A nanobody against a cyanobacterial DUF2605 protein

The surface covered by this nanobody was largely helical, formed by two stretches of a DUF2605 domain-containing protein from Cyanophyceae and mixing nonpolar side chains with charged ones.

Target sequence: MAPAPSLPDPAGALLEEILVPLLQDYAESFDRGLLLLDHCPEAVMAATEQAELRLRLDEARRSLAAARALRAAAPSPMGLAMETITPWHRLVVEVWSLSARLRAVGIRP

Starting nanobody: QVQLVESGGALVQPGGSLRLSCAASGFSISNASVRWYRQAPGKEREWVAGMLRNFAPPSYEDSVKGRFTISRDDARNTVYLQMNSLKPEDTAVYYCNVEGSDDYWGQGTQVTVSS

Modelled complex:
């Protein structure tokens, strides 16, 4: 039996008009990160670091896809807690940092 | 013509404040991710602050949290970085980056914090 129906939850609730574009931005950022790693020399990021980041991006892509699917199947609007969003946002910051490092050596995939 | 132009860099004393501007022309920033980076002499370019394309809170590198504030003014097509309580380690060239359908960078503006 699922918990009580979702009511407005000020901790993580976002309106559909705000949350849907935000989730799309995260999805695009994770895909961008994977593309950057495909072109990342070891001089910029060691192979072990690249492998770890790739795993975290892949996991984030899957958890984001699961959250989007769950929300799409829900019979009423469904919020999303900040605890779920915070790790995704930290990954976006890592992708931004990698992009700048690659740009500095002339790599812009 | 697509262009990003940073301005507002200056020489200031420790504890001072500066407001950097990044004016975009030839495209709209309203659907773009906006970011500030800095590069100190002899160091790699590092991310400082950013805002995603949609409504998300601004993010900051740990050493600037509480001192720097990124903002945007869509009507003026401009990104800002308010820098307060400046320290010598904030000395760097500051770069604006706007990413939408393409990736745009400015030429940078020099900030020097020295007594």

Numbering runs sequentially along each chain, without an antibody scheme. All structures and binding outcomes here were computed, and none was measured.

At the start, the binder's Arg35, Tyr37, Trp47 and Leu52 gathered around target Trp96. Binder Arg53 paired with target Asp25 and Glu28, while CDR3 carboxylates met target Arg32 and Arg103.

The first candidate changed asparagine 54 to serine and proline 57 to phenylalanine in CDR2, and was predicted to bind more tightly than the start. Asn54 had made no steady contact, whereas serine lay against target Pro21 and hydrogen-bonded to Asp25 through both side chain and backbone. Phenylalanine rested on target His89, which proline had only grazed. Either could have helped, and both were carried forward.

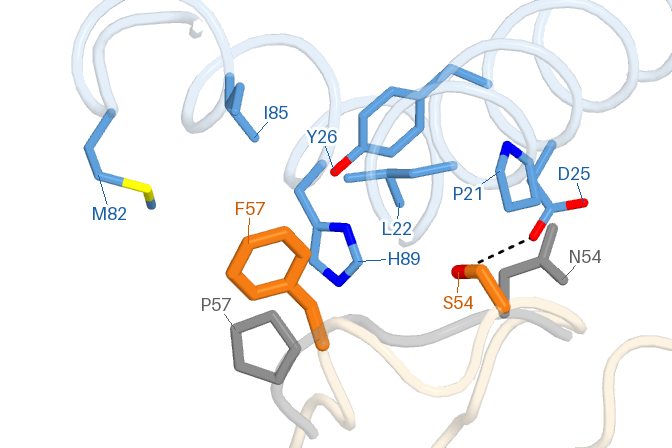
Serine 54 and phenylalanine 57 near target Pro21, Asp25 and His89, with old side chains gray, new ones orange and target residues blue. These views use one predicted model apiece and draw its polar contacts as dashes; the text counts only contacts that most of the models share.

For arginine 35 to tyrosine in CDR1 with leucine 52 to glycine in CDR2, the predicted effect was strongly unfavorable. Both original side chains had touched target Trp96, and leucine also reached Asp25, Tyr26 and His89. No reliable pose emerged, perhaps because glycine left a cavity there.

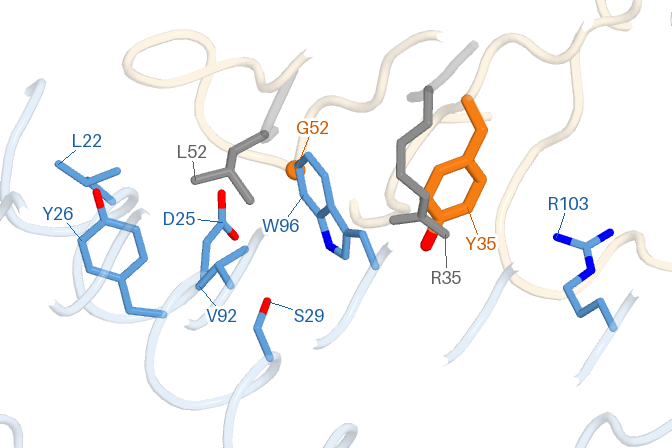
Leucine 52 to glycine and arginine 35 to tyrosine, near target Tyr26, Val92 and Trp96.

Arginine 53 to alanine with proline 58 to alanine lost to the best design so far in predicted binding. Alanine 53 kept the backbone hydrogen bond to target Asp25 but gave up the salt bridges to Asp25 and Glu28. Position 58 made no steady contact either way, so the missing charge was the likelier cause.

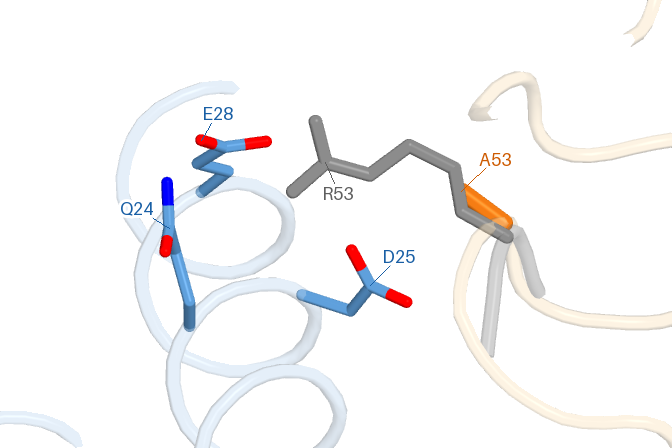
Arginine 53 to alanine, beside target Asp25 and Glu28.

With serine 33 to asparagine in CDR1 and glutamate 99 to valine in CDR3, the binder lost predicted affinity. Position 33 exchanged a faint touch on target Trp96 for one on Asp25. Valine offered nothing in place of the salt bridge to target Arg32, and binder Ser54 lost a hydrogen bond to Asp25.

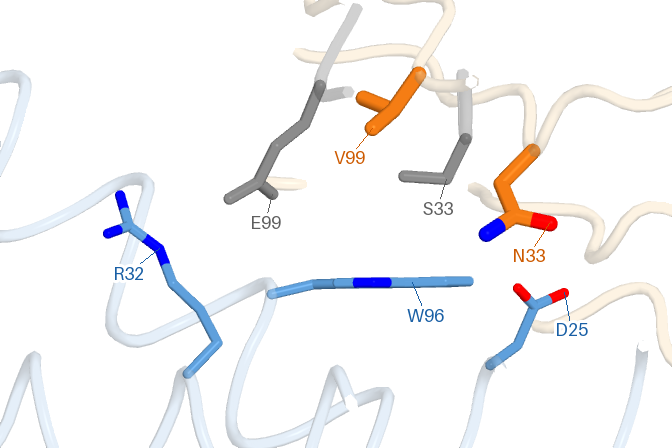
Glutamate 99 to valine and serine 33 to asparagine, with target Asp25, Arg32 and Trp96.

Serine 33 to glutamate with phenylalanine 55 to glycine gave a tighter predicted binder. The longer glutamate hydrogen-bonded to target Trp96, presumably at the indole nitrogen. Position 55 had no steady contact before or after, though glycine may have relaxed CDR2. Both were kept, despite some lost packing by binder Tyr37 and Trp105.

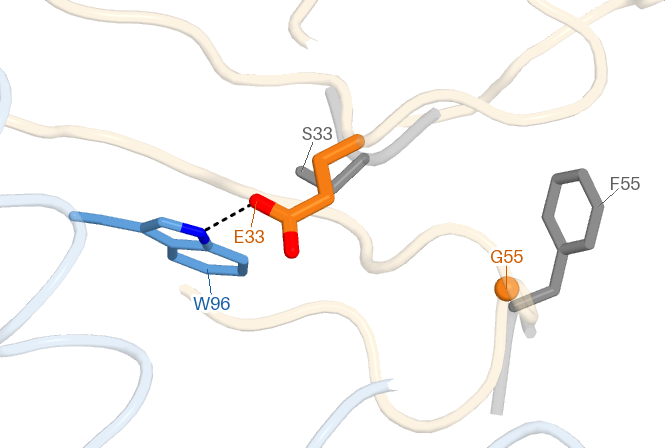
Serine 33 to glutamate and phenylalanine 55 to glycine, with target Trp96.

The modelled effect of leucine 52 to phenylalanine with serine 59 to alanine was very unfavorable. The ring added contacts with target Leu22 and Val92, while alanine traded the hydrogen bond to His89 for packing against His89 and Trp96. The extra contact may not have made up for crowding or the lost bond.

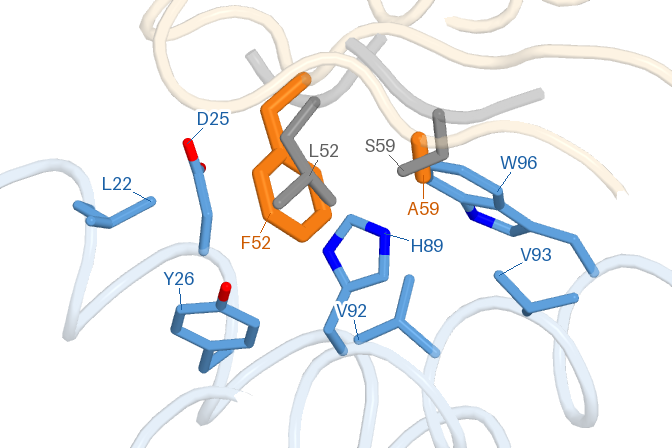
Leucine 52 to phenylalanine and serine 59 to alanine, among target Leu22, Tyr26, His89 and Trp96.

Serine 54 to asparagine with phenylalanine 57 to glycine fell far behind the best design so far in the prediction. Asparagine kept the hydrogen bonds to target Asp25 and added one to the Pro21 backbone. Glycine, however, gave up the ring's contacts with target Leu22 and Met82 and scarcely reached His89, which seemed the more probable cost.

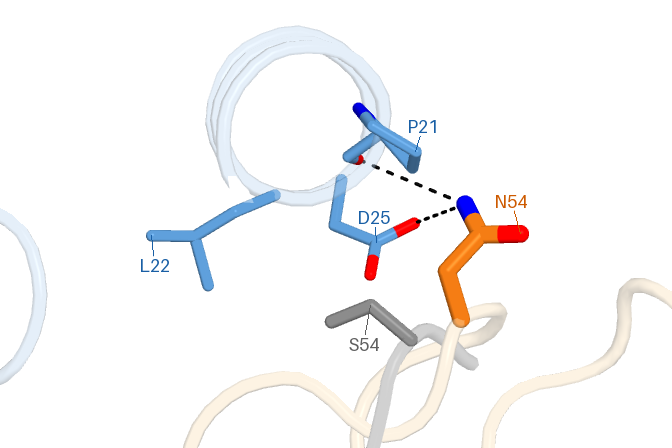
Serine 54 to asparagine, beside target Pro21, Leu22 and Asp25.

The candidate with glutamate 33 to alanine, phenylalanine 57 to tyrosine and aspartate 102 to tyrosine lost much predicted affinity. Alanine removed the hydrogen bond to target Trp96. Tyrosine 57 kept the earlier contacts and added target Ile85, and CDR3 position 102 stayed clear. Its hydroxyl may have suited that nonpolar patch poorly, but the contacts did not fully explain so large a drop.

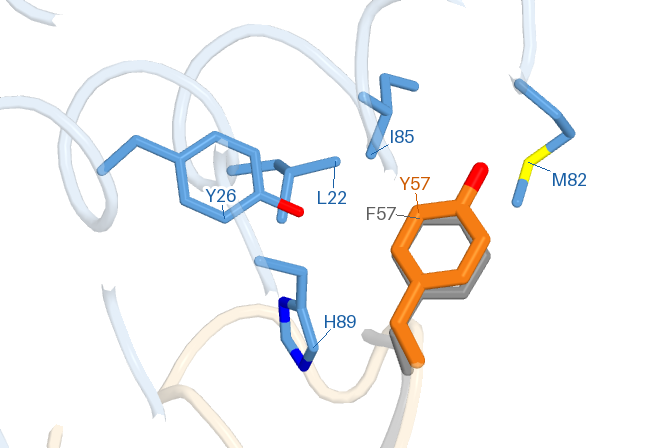
Phenylalanine 57 to tyrosine, near target Leu22, Met82, Ile85 and His89.

Glutamate 33 to isoleucine with serine 54 to glutamate produced a much looser predicted binder, with no dependable pose. Isoleucine could not hydrogen-bond to target Trp96, and glutamate 54 would have brought a negative charge up against target Asp25.

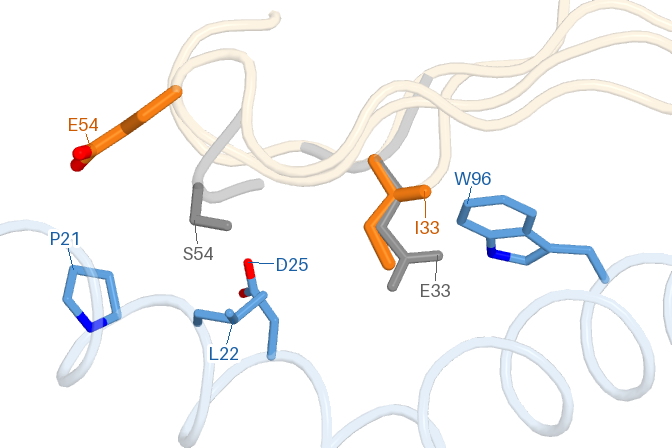
Serine 54 to glutamate and glutamate 33 to isoleucine, overlaid on the earlier pose near target Asp25 and Trp96.

For leucine 52 to lysine, arginine 53 to glutamine and phenylalanine 57 to valine, the computed effect was sharply unfavorable, and the pose was uncertain. Lysine would have put a charge between target Tyr26 and Trp96, glutamine could not keep the salt bridge to Glu28, and valine was probably too short to span Leu22 and His89.

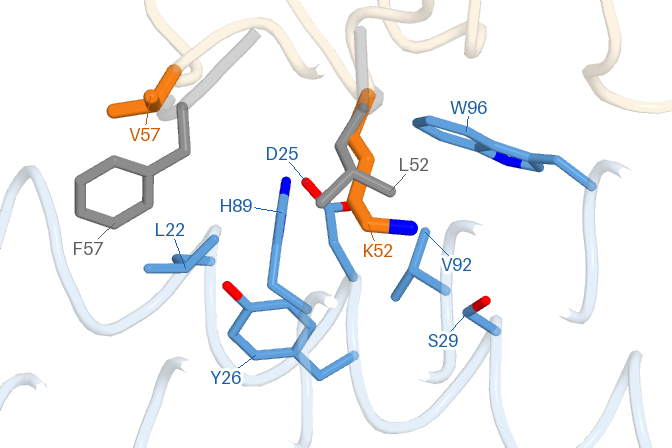
Leucine 52 to lysine and phenylalanine 57 to valine, overlaid on the earlier pose near target Tyr26, His89 and Trp96.

Against leucine 52 to aspartate, arginine 53 to phenylalanine and phenylalanine 57 to proline, the best design so far held a large predicted advantage. The model could not place this candidate reliably. Plausibly, aspartate was repelled by target Asp25, phenylalanine forfeited the pairing with Glu28, and proline could not replace the ring against His89.

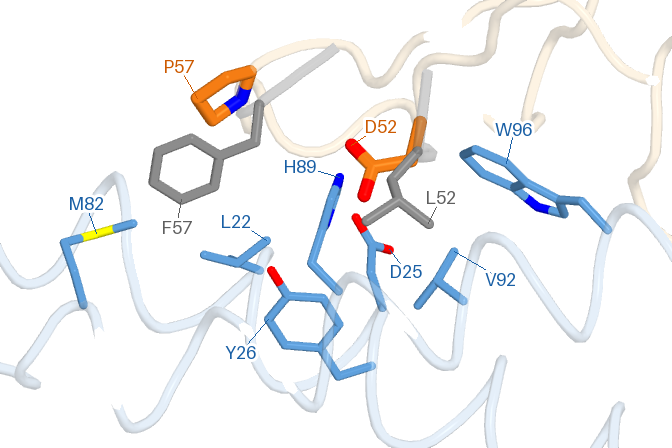
Leucine 52 to aspartate and phenylalanine 57 to proline, overlaid on the earlier pose near target Asp25, His89 and Trp96.

With phenylalanine 57 to methionine and glutamate 99 to leucine, the binder gained predicted affinity. Flexible methionine retained target Leu22 and His89 and reached Ile85 instead of Met82. Leucine lay along target Arg32, which the shorter valine had not managed, and binder Asp103 took over the salt bridge to that arginine. Binder Tyr37 and Trp105 also recovered their packing. Both substitutions were carried forward.

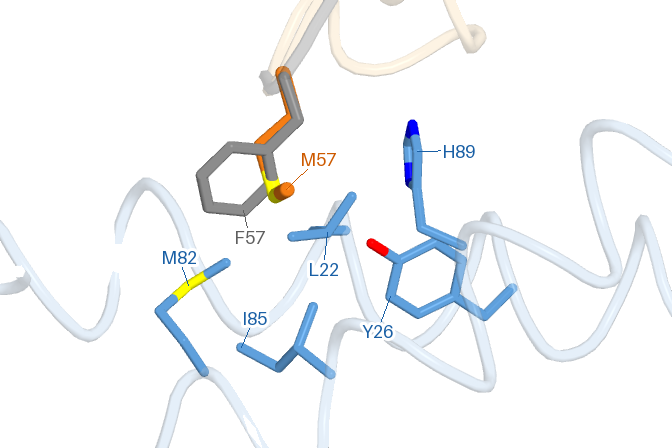
Phenylalanine 57 to methionine, near target Leu22, Ile85 and His89.

Glycine 50 to leucine with serine 59 to tyrosine, both in CDR2, was modelled as a far looser binder, without a credible pose. Glycine had sat just against target Trp96 and serine had hydrogen-bonded to His89, so there was probably little room for bulk.

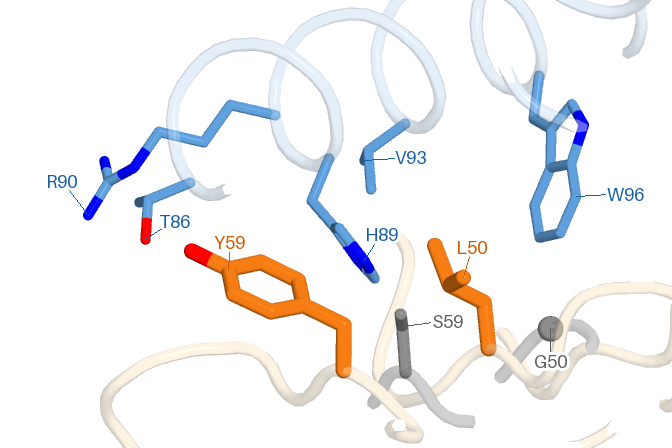
Serine 59 to tyrosine and glycine 50 to leucine, overlaid on the earlier pose near target His89, Val93 and Trp96.

The predicted effect of arginine 53 to lysine, alanine 56 to leucine and proline 58 to threonine was favorable. Lysine kept the salt bridge to target Glu28, though not to Asp25. Leucine covered target Ile18, Pro21 and Leu22, a nonpolar patch alanine had hardly reached, and threonine brushed His89. Binder Met57 shifted from target Ile85 toward Tyr26 and Val92. The added nonpolar burial was a likely contributor, and all three were kept.

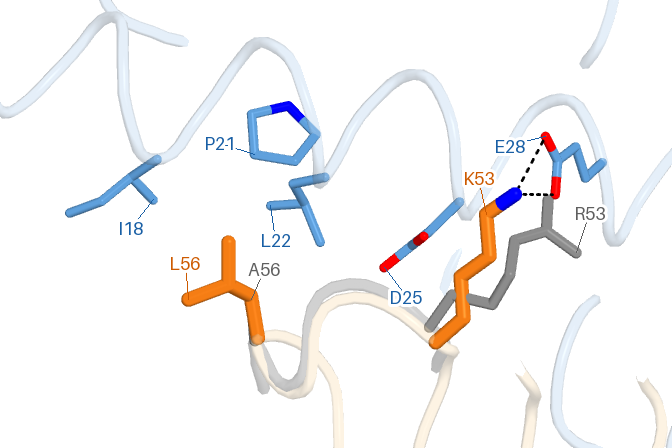
Arginine 53 to lysine and alanine 56 to leucine, with target Ile18, Pro21, Leu22 and Glu28.

Asparagine 31 to glycine in CDR1 with serine 101 to aspartate in CDR3 roughly tied the best design so far in predicted binding. Neither position held a steady contact before or after, and although a little packing appeared elsewhere, the pair was not kept.

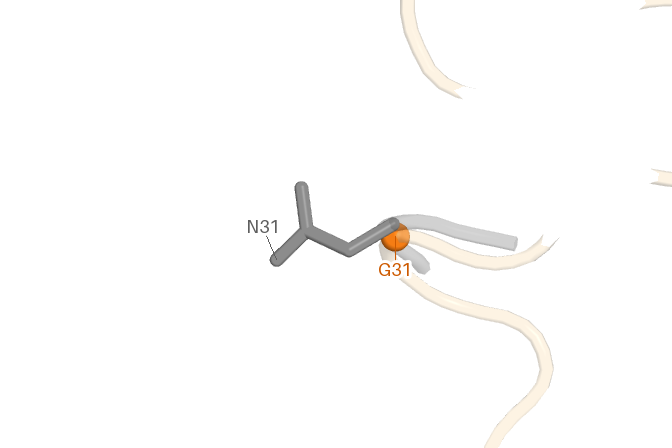
Asparagine 31 to glycine, with no target residue close enough to be drawn.

With leucine 99 to proline and aspartate 102 to asparagine, predicted affinity fell steeply. Proline lost the contact with target Arg32 and may have distorted CDR3. Asparagine lost a salt bridge that binder Asp102 had by now formed with target Arg108, and binder Trp105 came away from target Ala100.

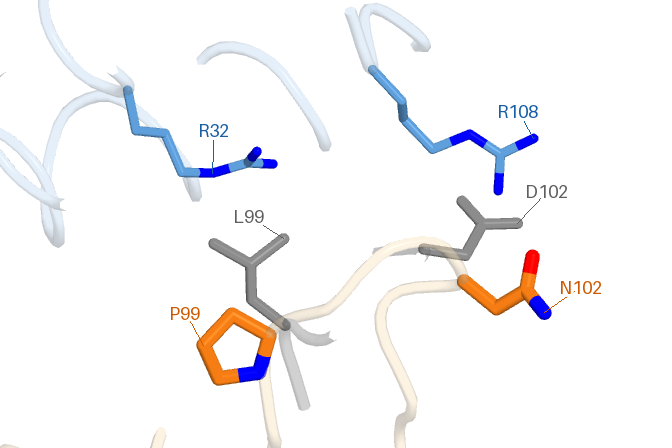
Leucine 99 to proline and aspartate 102 to asparagine, with target Arg32 and Arg108.

Glycine 50 to arginine with leucine 99 to asparagine gave a much weaker predicted binder and no trustworthy pose. Arginine would have forced bulk and charge against target Trp96, while asparagine lacked leucine's nonpolar surface for Arg32.

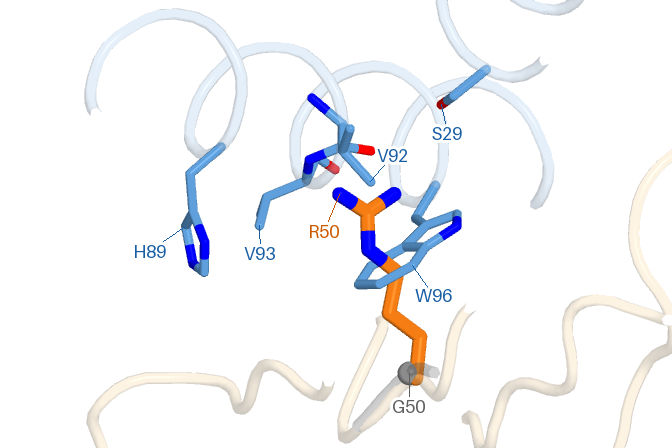
Glycine 50 to arginine, overlaid on the earlier pose near target Val92, Val93 and Trp96.

Serine 28 to threonine in CDR1 with aspartate 102 to glycine had essentially no predicted effect, and was not kept. Binder position 28 stayed off the target, and glycine gave up the salt bridge to target Arg108. That bridge therefore looked dispensable, pointing to proline 99 as the main trouble in the earlier candidate.

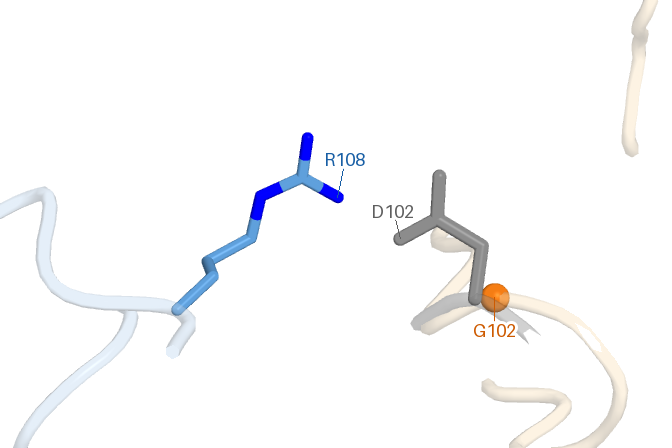
Aspartate 102 to glycine, beside target Arg108.

Glycine 50 to leucine with serine 54 to glutamine trailed the best design so far by a wide predicted margin, leaving the pose unresolved. Leucine again probably crowded target Trp96, and glutamine may have been too long to reproduce serine's hydrogen bonding to Asp25.

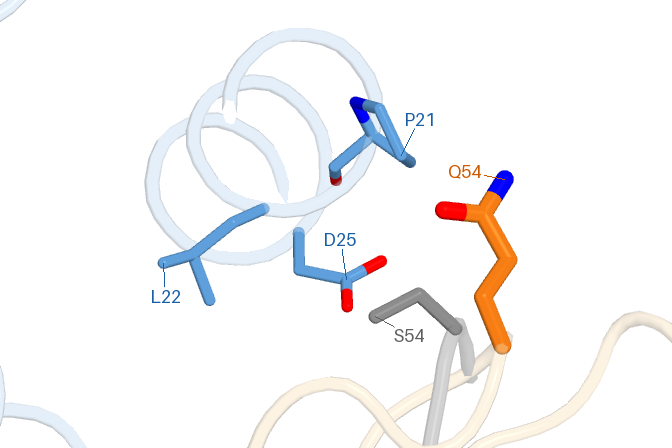
Serine 54 to glutamine, overlaid on the earlier pose near target Pro21, Leu22 and Asp25.

The best design overall carried Glu33, Lys53, Ser54, Gly55, Leu56, Met57, Thr58 and Leu99. It was predicted to bind far better than the start, with a confidently modelled interface.

Final nanobody: QVQLVESGGALVQPGGSLRLSCAASGFSISNAEVRWYRQAPGKEREWVAGMLKSGLMTSYEDSVKGRFTISRDDARNTVYLQMNSLKPEDTAVYYCNVLGSDDYWGQGTQVTVSS

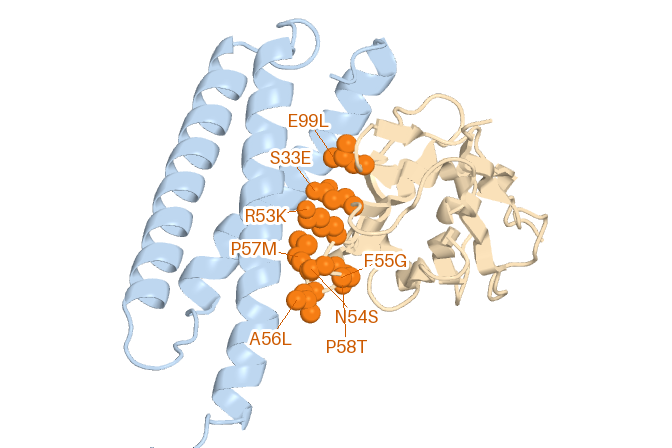
The final complex, with the target pale blue, the binder pale orange and side chains that differ from the start as orange spheres.

The predictions favored enclosing target Trp96 with binder Arg35, Tyr37, Trp47 and Leu52, with Glu33 supplying a hydrogen bond and position 50 left as glycine. In CDR2 they favored a positive charge at 53 for target Glu28, serine at 54 for Asp25, leucine at 56 for the patch around Leu22, methionine or phenylalanine at 57 for His89, and serine at 59 to hydrogen-bond to that histidine. In CDR3, leucine 99 and aspartate 103 together suited target Arg32, while binder positions 28, 31, 101 and 102 seemed to matter little.

Since substitutions always came in groups, individual assignments remain inferences. The predictions argued against bulk at binder positions 50 and 59, replacing leucine 52, removing the charge at 53, acids facing target Asp25, short side chains at 57 and proline at 99.